Interviewer: We have an antibody Fv against a bacterial helix-turn-helix domain protein, with each chain numbered sequentially.

Target: MIKCHFSRILGEKKLKVAEVARETGINKNTLHRLYNETATRVELDVIEKLCKYLDVEIGELLEIQGTD

Starting design: VH: QVQLQQSRAELARPGASVKMSCKASGYTFTKYIMQWVKQRPGQALEWIGYIFLLLDILKNNQKFKDKATLTADKSSSTAYMQLSSLTSDDSAVYYCARSLQGEAYWGQGTTLTVSS VL: DIVLTQSPAILSVTPGDSVSLSCRASQSIEDMLHWYQQRSHESPRLLITYATMLISGIPSRFSGNGSGTDFTLNINSVETEDFGMYFCQQILEEPLTFGGGTKLEIK

Folding the sequences together gives this model.
């Protein structure tokens, strides 16, 4: 299972989803689904924008956790 | 120390153009939004727009889309705003500003006076 | 565009008084509101972010509350350095509009 760390990273950086959406141009609902961990899909350009914006590597944003 | 140093006061004639600058230091210029704000004497602040080089994003308030052109130079860490077709309504102080996770940094302002 | 209406336009007080400044949005902006102070001939200074979060280095006599459409900046025991203009700004959606301001002046 893939764990999305978006909500934790925003909390650490004291950022709000609405601000990230506005500043990155990413659809607010897309970001809310990542934040609430209800997303089953994500576009590669969204991953790139978020990693650049948050200054993190892809593996820090998305992690394969040790369950089959 | 984050610093935003704006260019000197400008005096211009109606119909002319001016280009003012905002030189940033103390942080990675491309990683943060640089916004511009207008304030006429004794009046409220007006948001003009911003540039975000990291993601190649430019946003303008529709009110200023034909008035203000925002650019930036990565190598000099300098944001620019060009104001065109100047009228007396463009006489104001213009600020550059950016936010950093619960803090904001503002330039000292550039005063533009448009007179015949 | 989201309109922010600040009231009162002018607030005359004596140092030591406690005051509340109002900012009302034309539609819900959640908690996405900044408060600024602008002293005469100075650049704006950020006081409060996200309606309630006090900026580091700002005196604790300043506080903010509200969400949705109604927001308040509180100043407990006004000091002489607090006189000047106060602006709210919404940061939910572009254009990132400001309120018209409240002038805090000495009585």
């Amino acid at each position: 299972m893939i764990k999305c760390h978006f909500s934790r990273i925003l909390g650490e950086k004291k950022l709000k989803v609405a601000e990230v959406a506005r500043e990155t141009g990413i659809n607010k609902n897309t970001l809310h689904r990542l934040y609430n961990e209800t997303a089953t899909r994500v576009e590669l350009d969204v991953i790139e924008k978020l990693c650049k914006y948050l200054d993190v590597e892809i593996g820090e944003l998305l992690e394969i956790q040790g369950t089959d | 120390q984050v610093q935003l140093q704006q260019s000197r006061a400008e005096l211009a004639r109606p119909g002319a153009s001016v280009k003012m600058s905002c030189k940033a230091s103390g942080y990675t210029f491309t990683k943060y939004i640089m916004q511009w704000v207008k304030q006429r004497p004794g009046q409220a602040l007006e948001w003009i727009g911003y540039i975000f080089l990291l993601l190649d994003i430019l946003k303008n308030n529709q009110k200023f889309k034909d008035k203000a052109t925002l650019t930036a130079d990565k190598s000099s860490s300098t944001a620019y705003m060009q104001l065109s077709s100047l009228t007396s309504d463009d006489s104001a102080v213009y600020y550059c500003a950016r936010s950093l996770q619960g803090e904001a940094y503002w330039g000292q302002g550039t005063t533009l006076t448009v007179s015949s | 565009d989201i309109v922010l209406t600040q009231s009162p336009a002018i607030l005359s007080v004596t140092p030591g008084d406690s005051v509340s400044l109002s900012c009302r949005a034309s539609q819900s902006i959640e908690d996405m509101l900044h408060w600024y102070q602008q002293r005469s001939h100075e650049s704006p200074r950020l006081l409060i972010t996200y309606a309630t979060m006090l900026i580091s280095g700002i005196p604790s006599r300043f506080s903010g509350n509200g969400s949705g459409t109604d927001f308040t900046l509180n100043i407990n025991s006004v000091e002489t350095e607090d006189f000047g203009m106060y602006f709210c700004q919404q940061i939910l959606e572009e254009p990132l509009t400001f309120g018209g301001g409240t002038k805090l002046e000495i009585k």

How does it sit?

Designer: Every structure and binding change here is a model's prediction, not a measurement. Heavy-chain F52, L54, L55 and I57, in CDR-H2, cover the target's helical residues E23, T24, K49, K52 and Y53. The light chain meets target K16, A18, E19 and R22. Salt bridges join heavy-chain K31 to target D55, light-chain E30 to K28, and light-chain D31 to K16. This is our parent until something outperforms it.

Interviewer: What happens with heavy-chain L58→I and light-chain T52→D?

Designer: Neither original residue, in CDR-H2 and CDR-L2 respectively, keeps steady contact with the target. The design underperforms in silico, and the model cannot place it with confidence. The contacts offer no explanation.

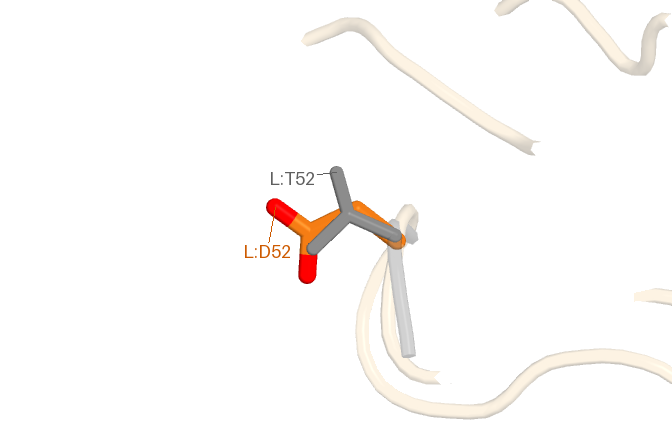
Light-chain T52→D is overlaid on the parent's pose, with the old side chain gray, the new one orange, and no target residue (blue in these close-ups) near enough to draw. Each close-up shows one of several predicted models, with close polar atoms joined by dashes; only those that persist from model to model count as bonds in the text.

Interviewer: And heavy-chain K31→D with light-chain I91→E?

Designer: K31, in CDR-H1, pairs with target D55, while the backbone of I91, in CDR-L3, hydrogen-bonds to target R22. Predicted binding is weaker, with no reliable pose. An aspartate facing D55 could turn attraction into repulsion, though either substitution might be responsible.

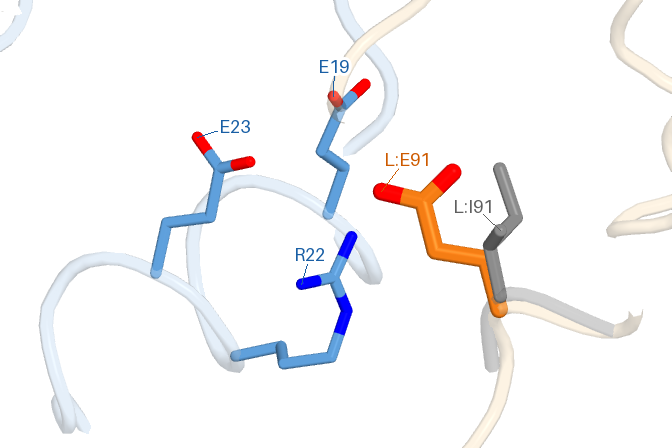
Light-chain I91→E is overlaid on the parent's pose beside target E19, R22 and E23.

Interviewer: How about heavy-chain Y50→N and L100→G?

Designer: Y50, in CDR-H2, hydrogen-bonds to the backbone of target R22; L100, in CDR-H3, has no lasting contact. The pair is predicted to be beneficial and becomes the parent. N50 makes no steady contact, but heavy-chain K59 now bonds to that backbone, and G100 grazes target E19 and E23. Less bulk may let the loops settle closer, although I cannot separate the two effects.

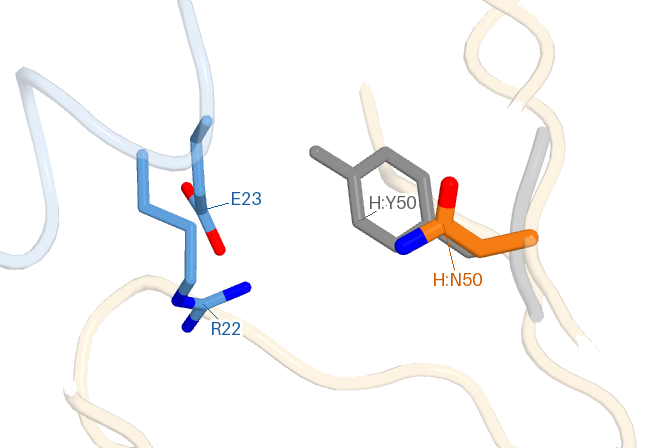
Heavy-chain Y50→N is shown with target R22 and E23.

Interviewer: What does heavy-chain L54→E do?

Designer: L54 rests against target K52. By the model, the design is less likely to bind. Glutamate still lies against K52 but forms no salt bridge. The lysine's hydrocarbon stem probably suits a nonpolar neighbor better.

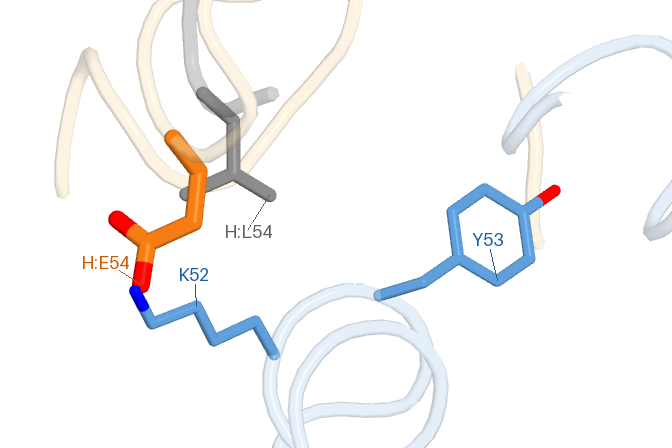
Heavy-chain L54→E is shown with target K52 and Y53.

Interviewer: What about light-chain M32→I?

Designer: M32, in CDR-L1, lies across target K16, A18 and E19. The substitution is predicted to be deleterious. Isoleucine keeps K16 and A18 but not E19, and its branch close to the backbone may fit awkwardly.

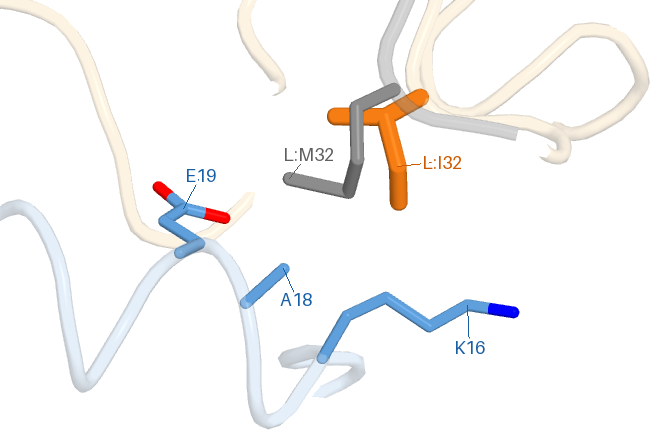
Light-chain M32→I is shown with target K16, A18 and E19.

Interviewer: Suppose we combine heavy-chain S99→R and Q101→S.

Designer: In CDR-H3, S99 brushes target E23, while Q101 contacts L15 and Y53 and bonds to E19 through its own backbone. This design underperforms in silico. R99 gains a salt bridge to E23 but sits near the positive R22. S101 keeps L15 and bonds to the backbone of target K13 and K14, giving up Y53 and E19. Light-chain Y50 also loses its packing against E19. Repulsion and lost packing plausibly outweigh the new bonds.

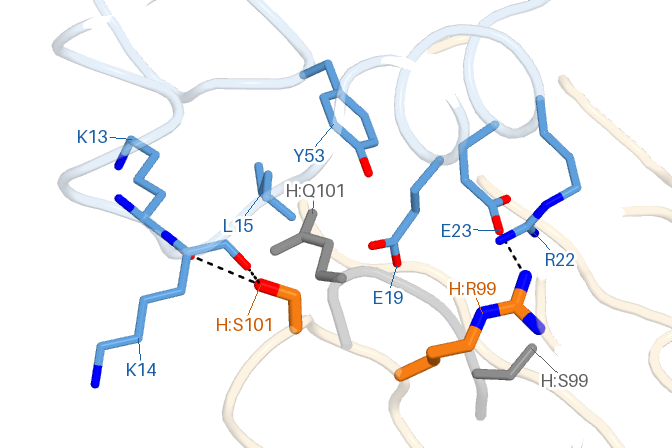
Heavy-chain Q101→S and S99→R are shown with target K13, K14, L15, E19, R22, E23 and Y53.

Interviewer: And light-chain M32→L?

Designer: The methionine again starts against target K16, A18 and E19. Predicted binding is stronger, so this becomes the parent. Leucine touches K16 and A18, just as isoleucine does, so losing E19 cannot explain their opposite outcomes. I infer that shape matters, since leucine branches farther from the backbone.

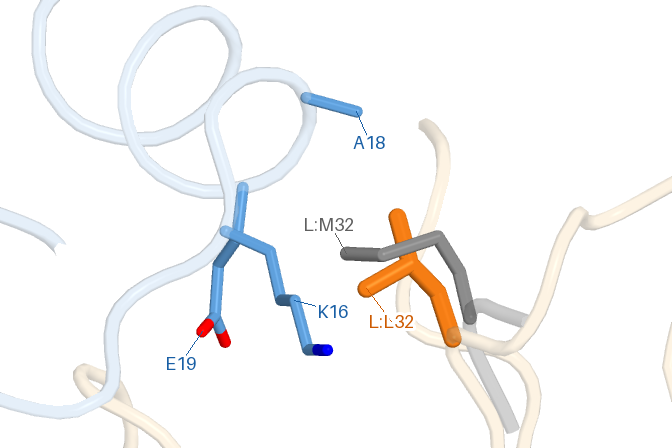
Light-chain M32→L is shown with target K16, A18 and E19.

Interviewer: How does light-chain I91→K fare?

Designer: I91 holds target R22 through a backbone hydrogen bond. The design is much less likely to bind, by the model. That bond survives, but heavy-chain Q101 loses contact with target Y53. A positive charge near R22 may be costly, or the site may simply need a nonpolar side chain, which would also fit the earlier glutamate design.

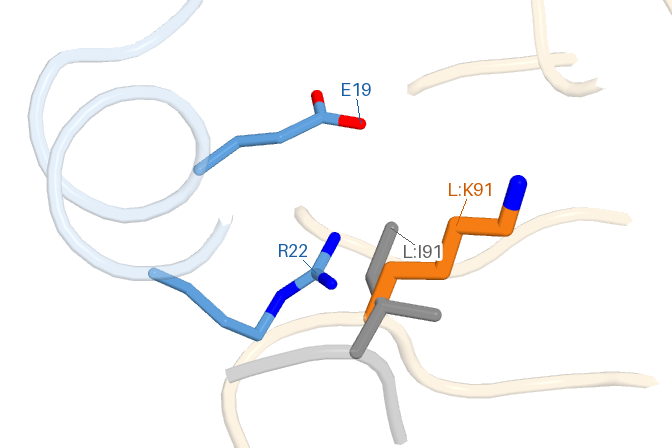
Light-chain I91→K is shown with target E19 and R22.

Interviewer: What about heavy-chain Q101→H?

Designer: In this parent, Q101 contacts target L15 and Y53, and its backbone bonds to E23. Predicted binding is weaker. Histidine keeps the packing but loses the bond. Light-chain L32 also loses target A18, and light-chain Y50 its packing on E19. The rigid ring may shift how both chains sit.

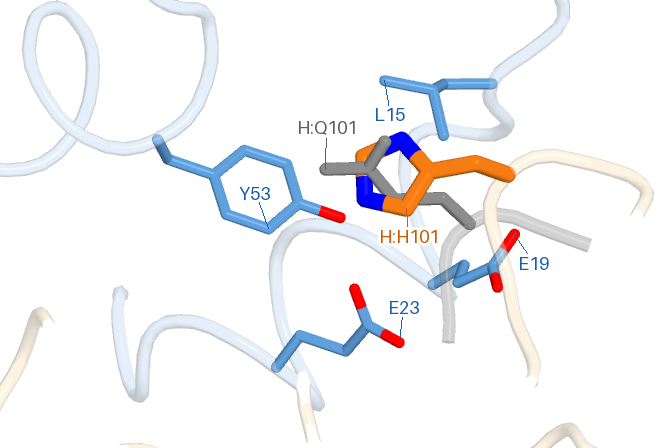
Heavy-chain Q101→H is shown with target L15, E19, E23 and Y53.

Interviewer: Take heavy-chain L55→Q with light-chain E93→Q.

Designer: L55 nestles among target T24, K49 and K52, whereas E93, in CDR-L3, only skims R22. The design underperforms by a wide margin in silico, and its placement is uncertain. I suspect a polar amide suits L55's site poorly, but removing a negative charge near R22 could contribute.

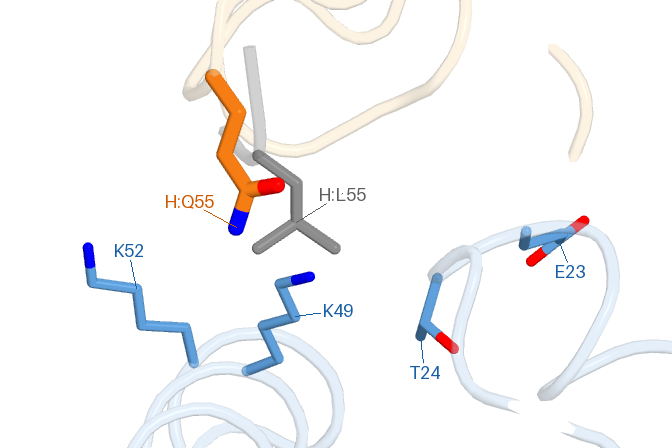
Heavy-chain L55→Q is overlaid on the parent's pose beside target E23, T24, K49 and K52.

Interviewer: And heavy-chain L55→A with light-chain L32→F?

Designer: L55 has those same partners, and L32 sits against target K16 and A18. Together the substitutions are predicted to be strongly deleterious, leaving no trustworthy pose. Alanine could leave a gap, phenylalanine could crowd its site, or both.

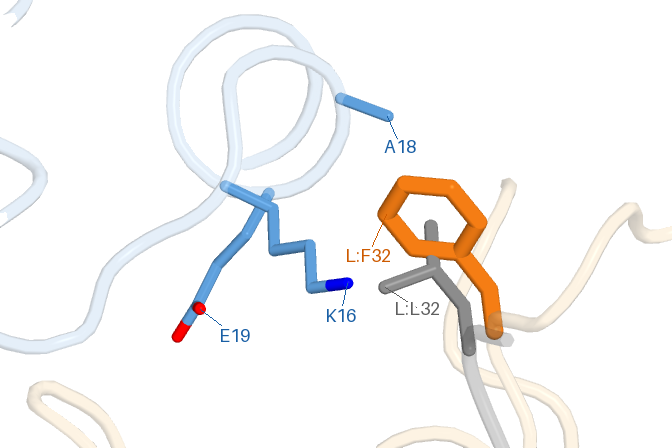
Light-chain L32→F is shown with target K16, A18 and E19.

Interviewer: What comes of light-chain E94→Q and L96→E?

Designer: Both CDR-L3 residues press against target R22, and E94 forms a salt bridge with it. Predicted binding is much weaker. Both replacements still touch R22, and the bridge moves to E96. Heavy-chain Q101 gains a backbone bond to target E19 but loses Y53, while light-chain Y50 and M53 lose packing against E19 and K14 respectively. Where the charge sits seems to matter, perhaps because the arginine also needs nonpolar support.

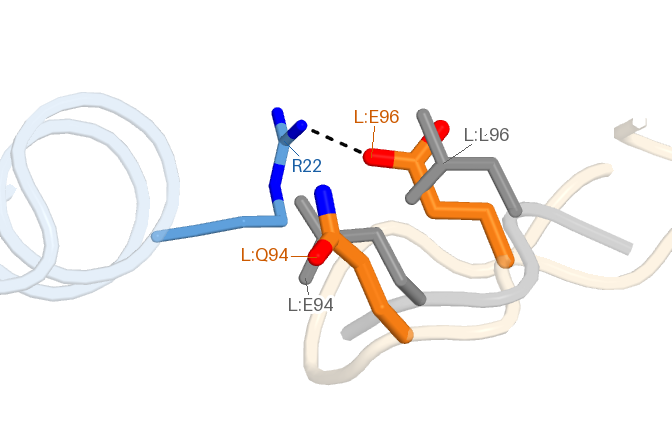
Light-chain E94→Q and L96→E are shown with target R22.

Interviewer: How about heavy-chain E103→K and light-chain I55→M?

Designer: E103, in CDR-H3, and I55, in CDR-L2, have no steady target contacts. The design outperforms the parent in silico and replaces it. Neither new residue makes steady contact either, yet heavy-chain Q101 gains hydrogen bonds from its backbone to target E19 and to the backbone of target Y53. The effect looks indirect, possibly through CDR-H3 positioning, and I cannot assign it to either substitution.

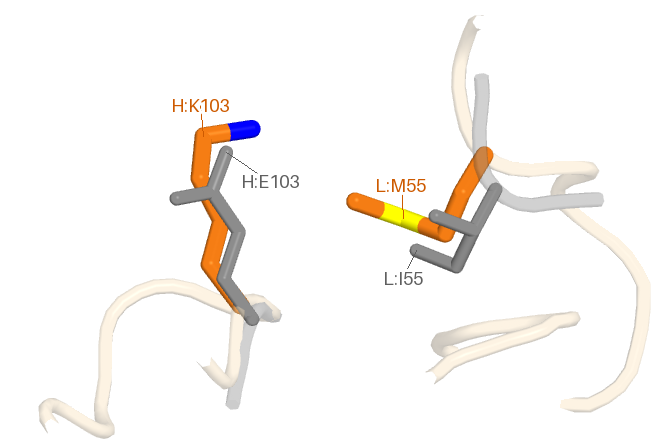
Heavy-chain E103→K and light-chain I55→M are shown, with no target residue near enough to draw.

Interviewer: What about heavy-chain N50→R and L55→I?

Designer: N50 now grazes target R22, and L55 still meets T24, K49 and K52. By the model, binding is far less likely, and no dependable pose emerges. Arginine may repel R22, or isoleucine may fit less well than leucine.

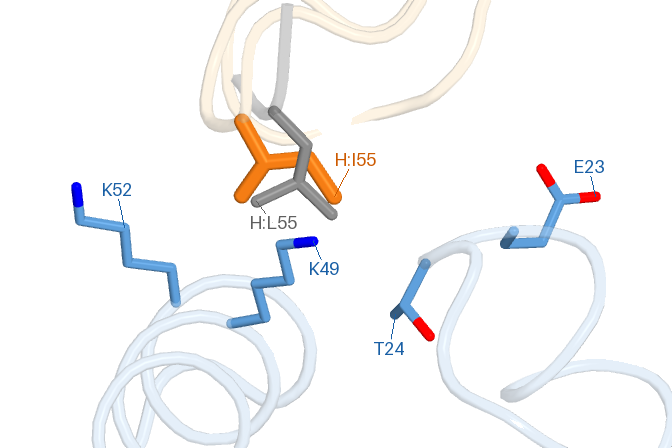
Heavy-chain L55→I is shown with target E23, T24, K49 and K52.

Interviewer: And heavy-chain G100→Y with Q101→H?

Designer: G100 lightly touches target E19 and E23. Q101 contacts L15 and Y53 and hydrogen-bonds with E19, E23 and Y53. The pair is predicted to be highly deleterious. Y100 finds no steady contact, and H101 keeps the packing without the bonds. Heavy-chain K59 gains a bond to target R22's backbone, but light-chain L32 loses A18. Histidine alone was already unfavorable, and tyrosine's bulk may add strain.

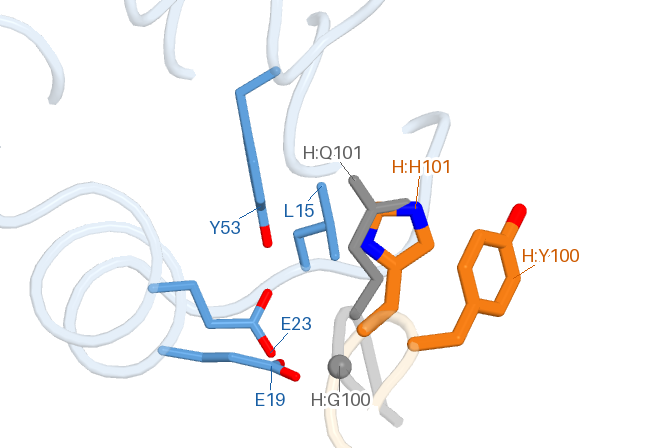
Heavy-chain Q101→H and G100→Y are shown with target L15, E19, E23 and Y53.

Interviewer: Which design comes out best overall?

Designer: The one carrying heavy-chain Y50→N, L100→G and E103→K, with light-chain M32→L and I55→M. Its predicted binding is much stronger than the starting design's, and the model is confident in its interface.

Final design: VH: QVQLQQSRAELARPGASVKMSCKASGYTFTKYIMQWVKQRPGQALEWIGNIFLLLDILKNNQKFKDKATLTADKSSSTAYMQLSSLTSDDSAVYYCARSGQGKAYWGQGTTLTVSS VL: DIVLTQSPAILSVTPGDSVSLSCRASQSIEDLLHWYQQRSHESPRLLITYATMLMSGIPSRFSGNGSGTDFTLNINSVETEDFGMYFCQQILEEPLTFGGGTKLEIK

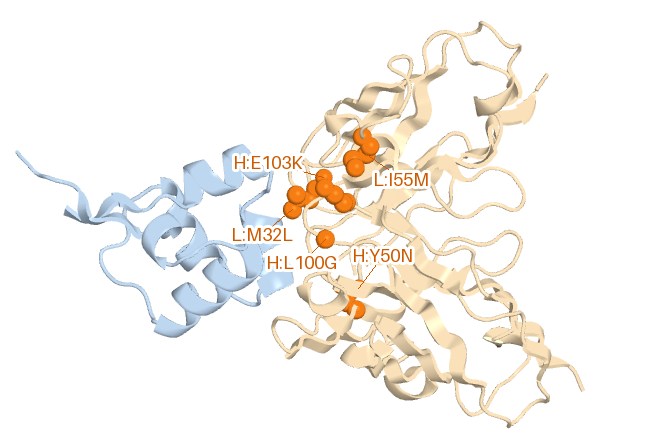
The final complex shows the target in pale blue, the binder in pale orange, and side chains that differ from the start as orange spheres.

Interviewer: So what does this target want from a binder?

Designer: The predictions favor nonpolar cover over target T24, K49, K52 and Y53, supplied by heavy-chain F52, L54, L55 and I57. Every L55 replacement fares badly, though always alongside another substitution. They favor glutamine at heavy-chain 101, beside a small residue at 100, and leucine at light-chain 32 against target K16 and A18.

Around target R22, they favor light-chain E94 with nonpolar I91 and L96. The best design also retains light-chain Y50 against target E19 and the salt bridges to K16, K28 and D55. The model discourages positive charge near R22, rings at heavy-chain 101, and trading a well-fitted leucine for an acid merely because a basic residue is nearby.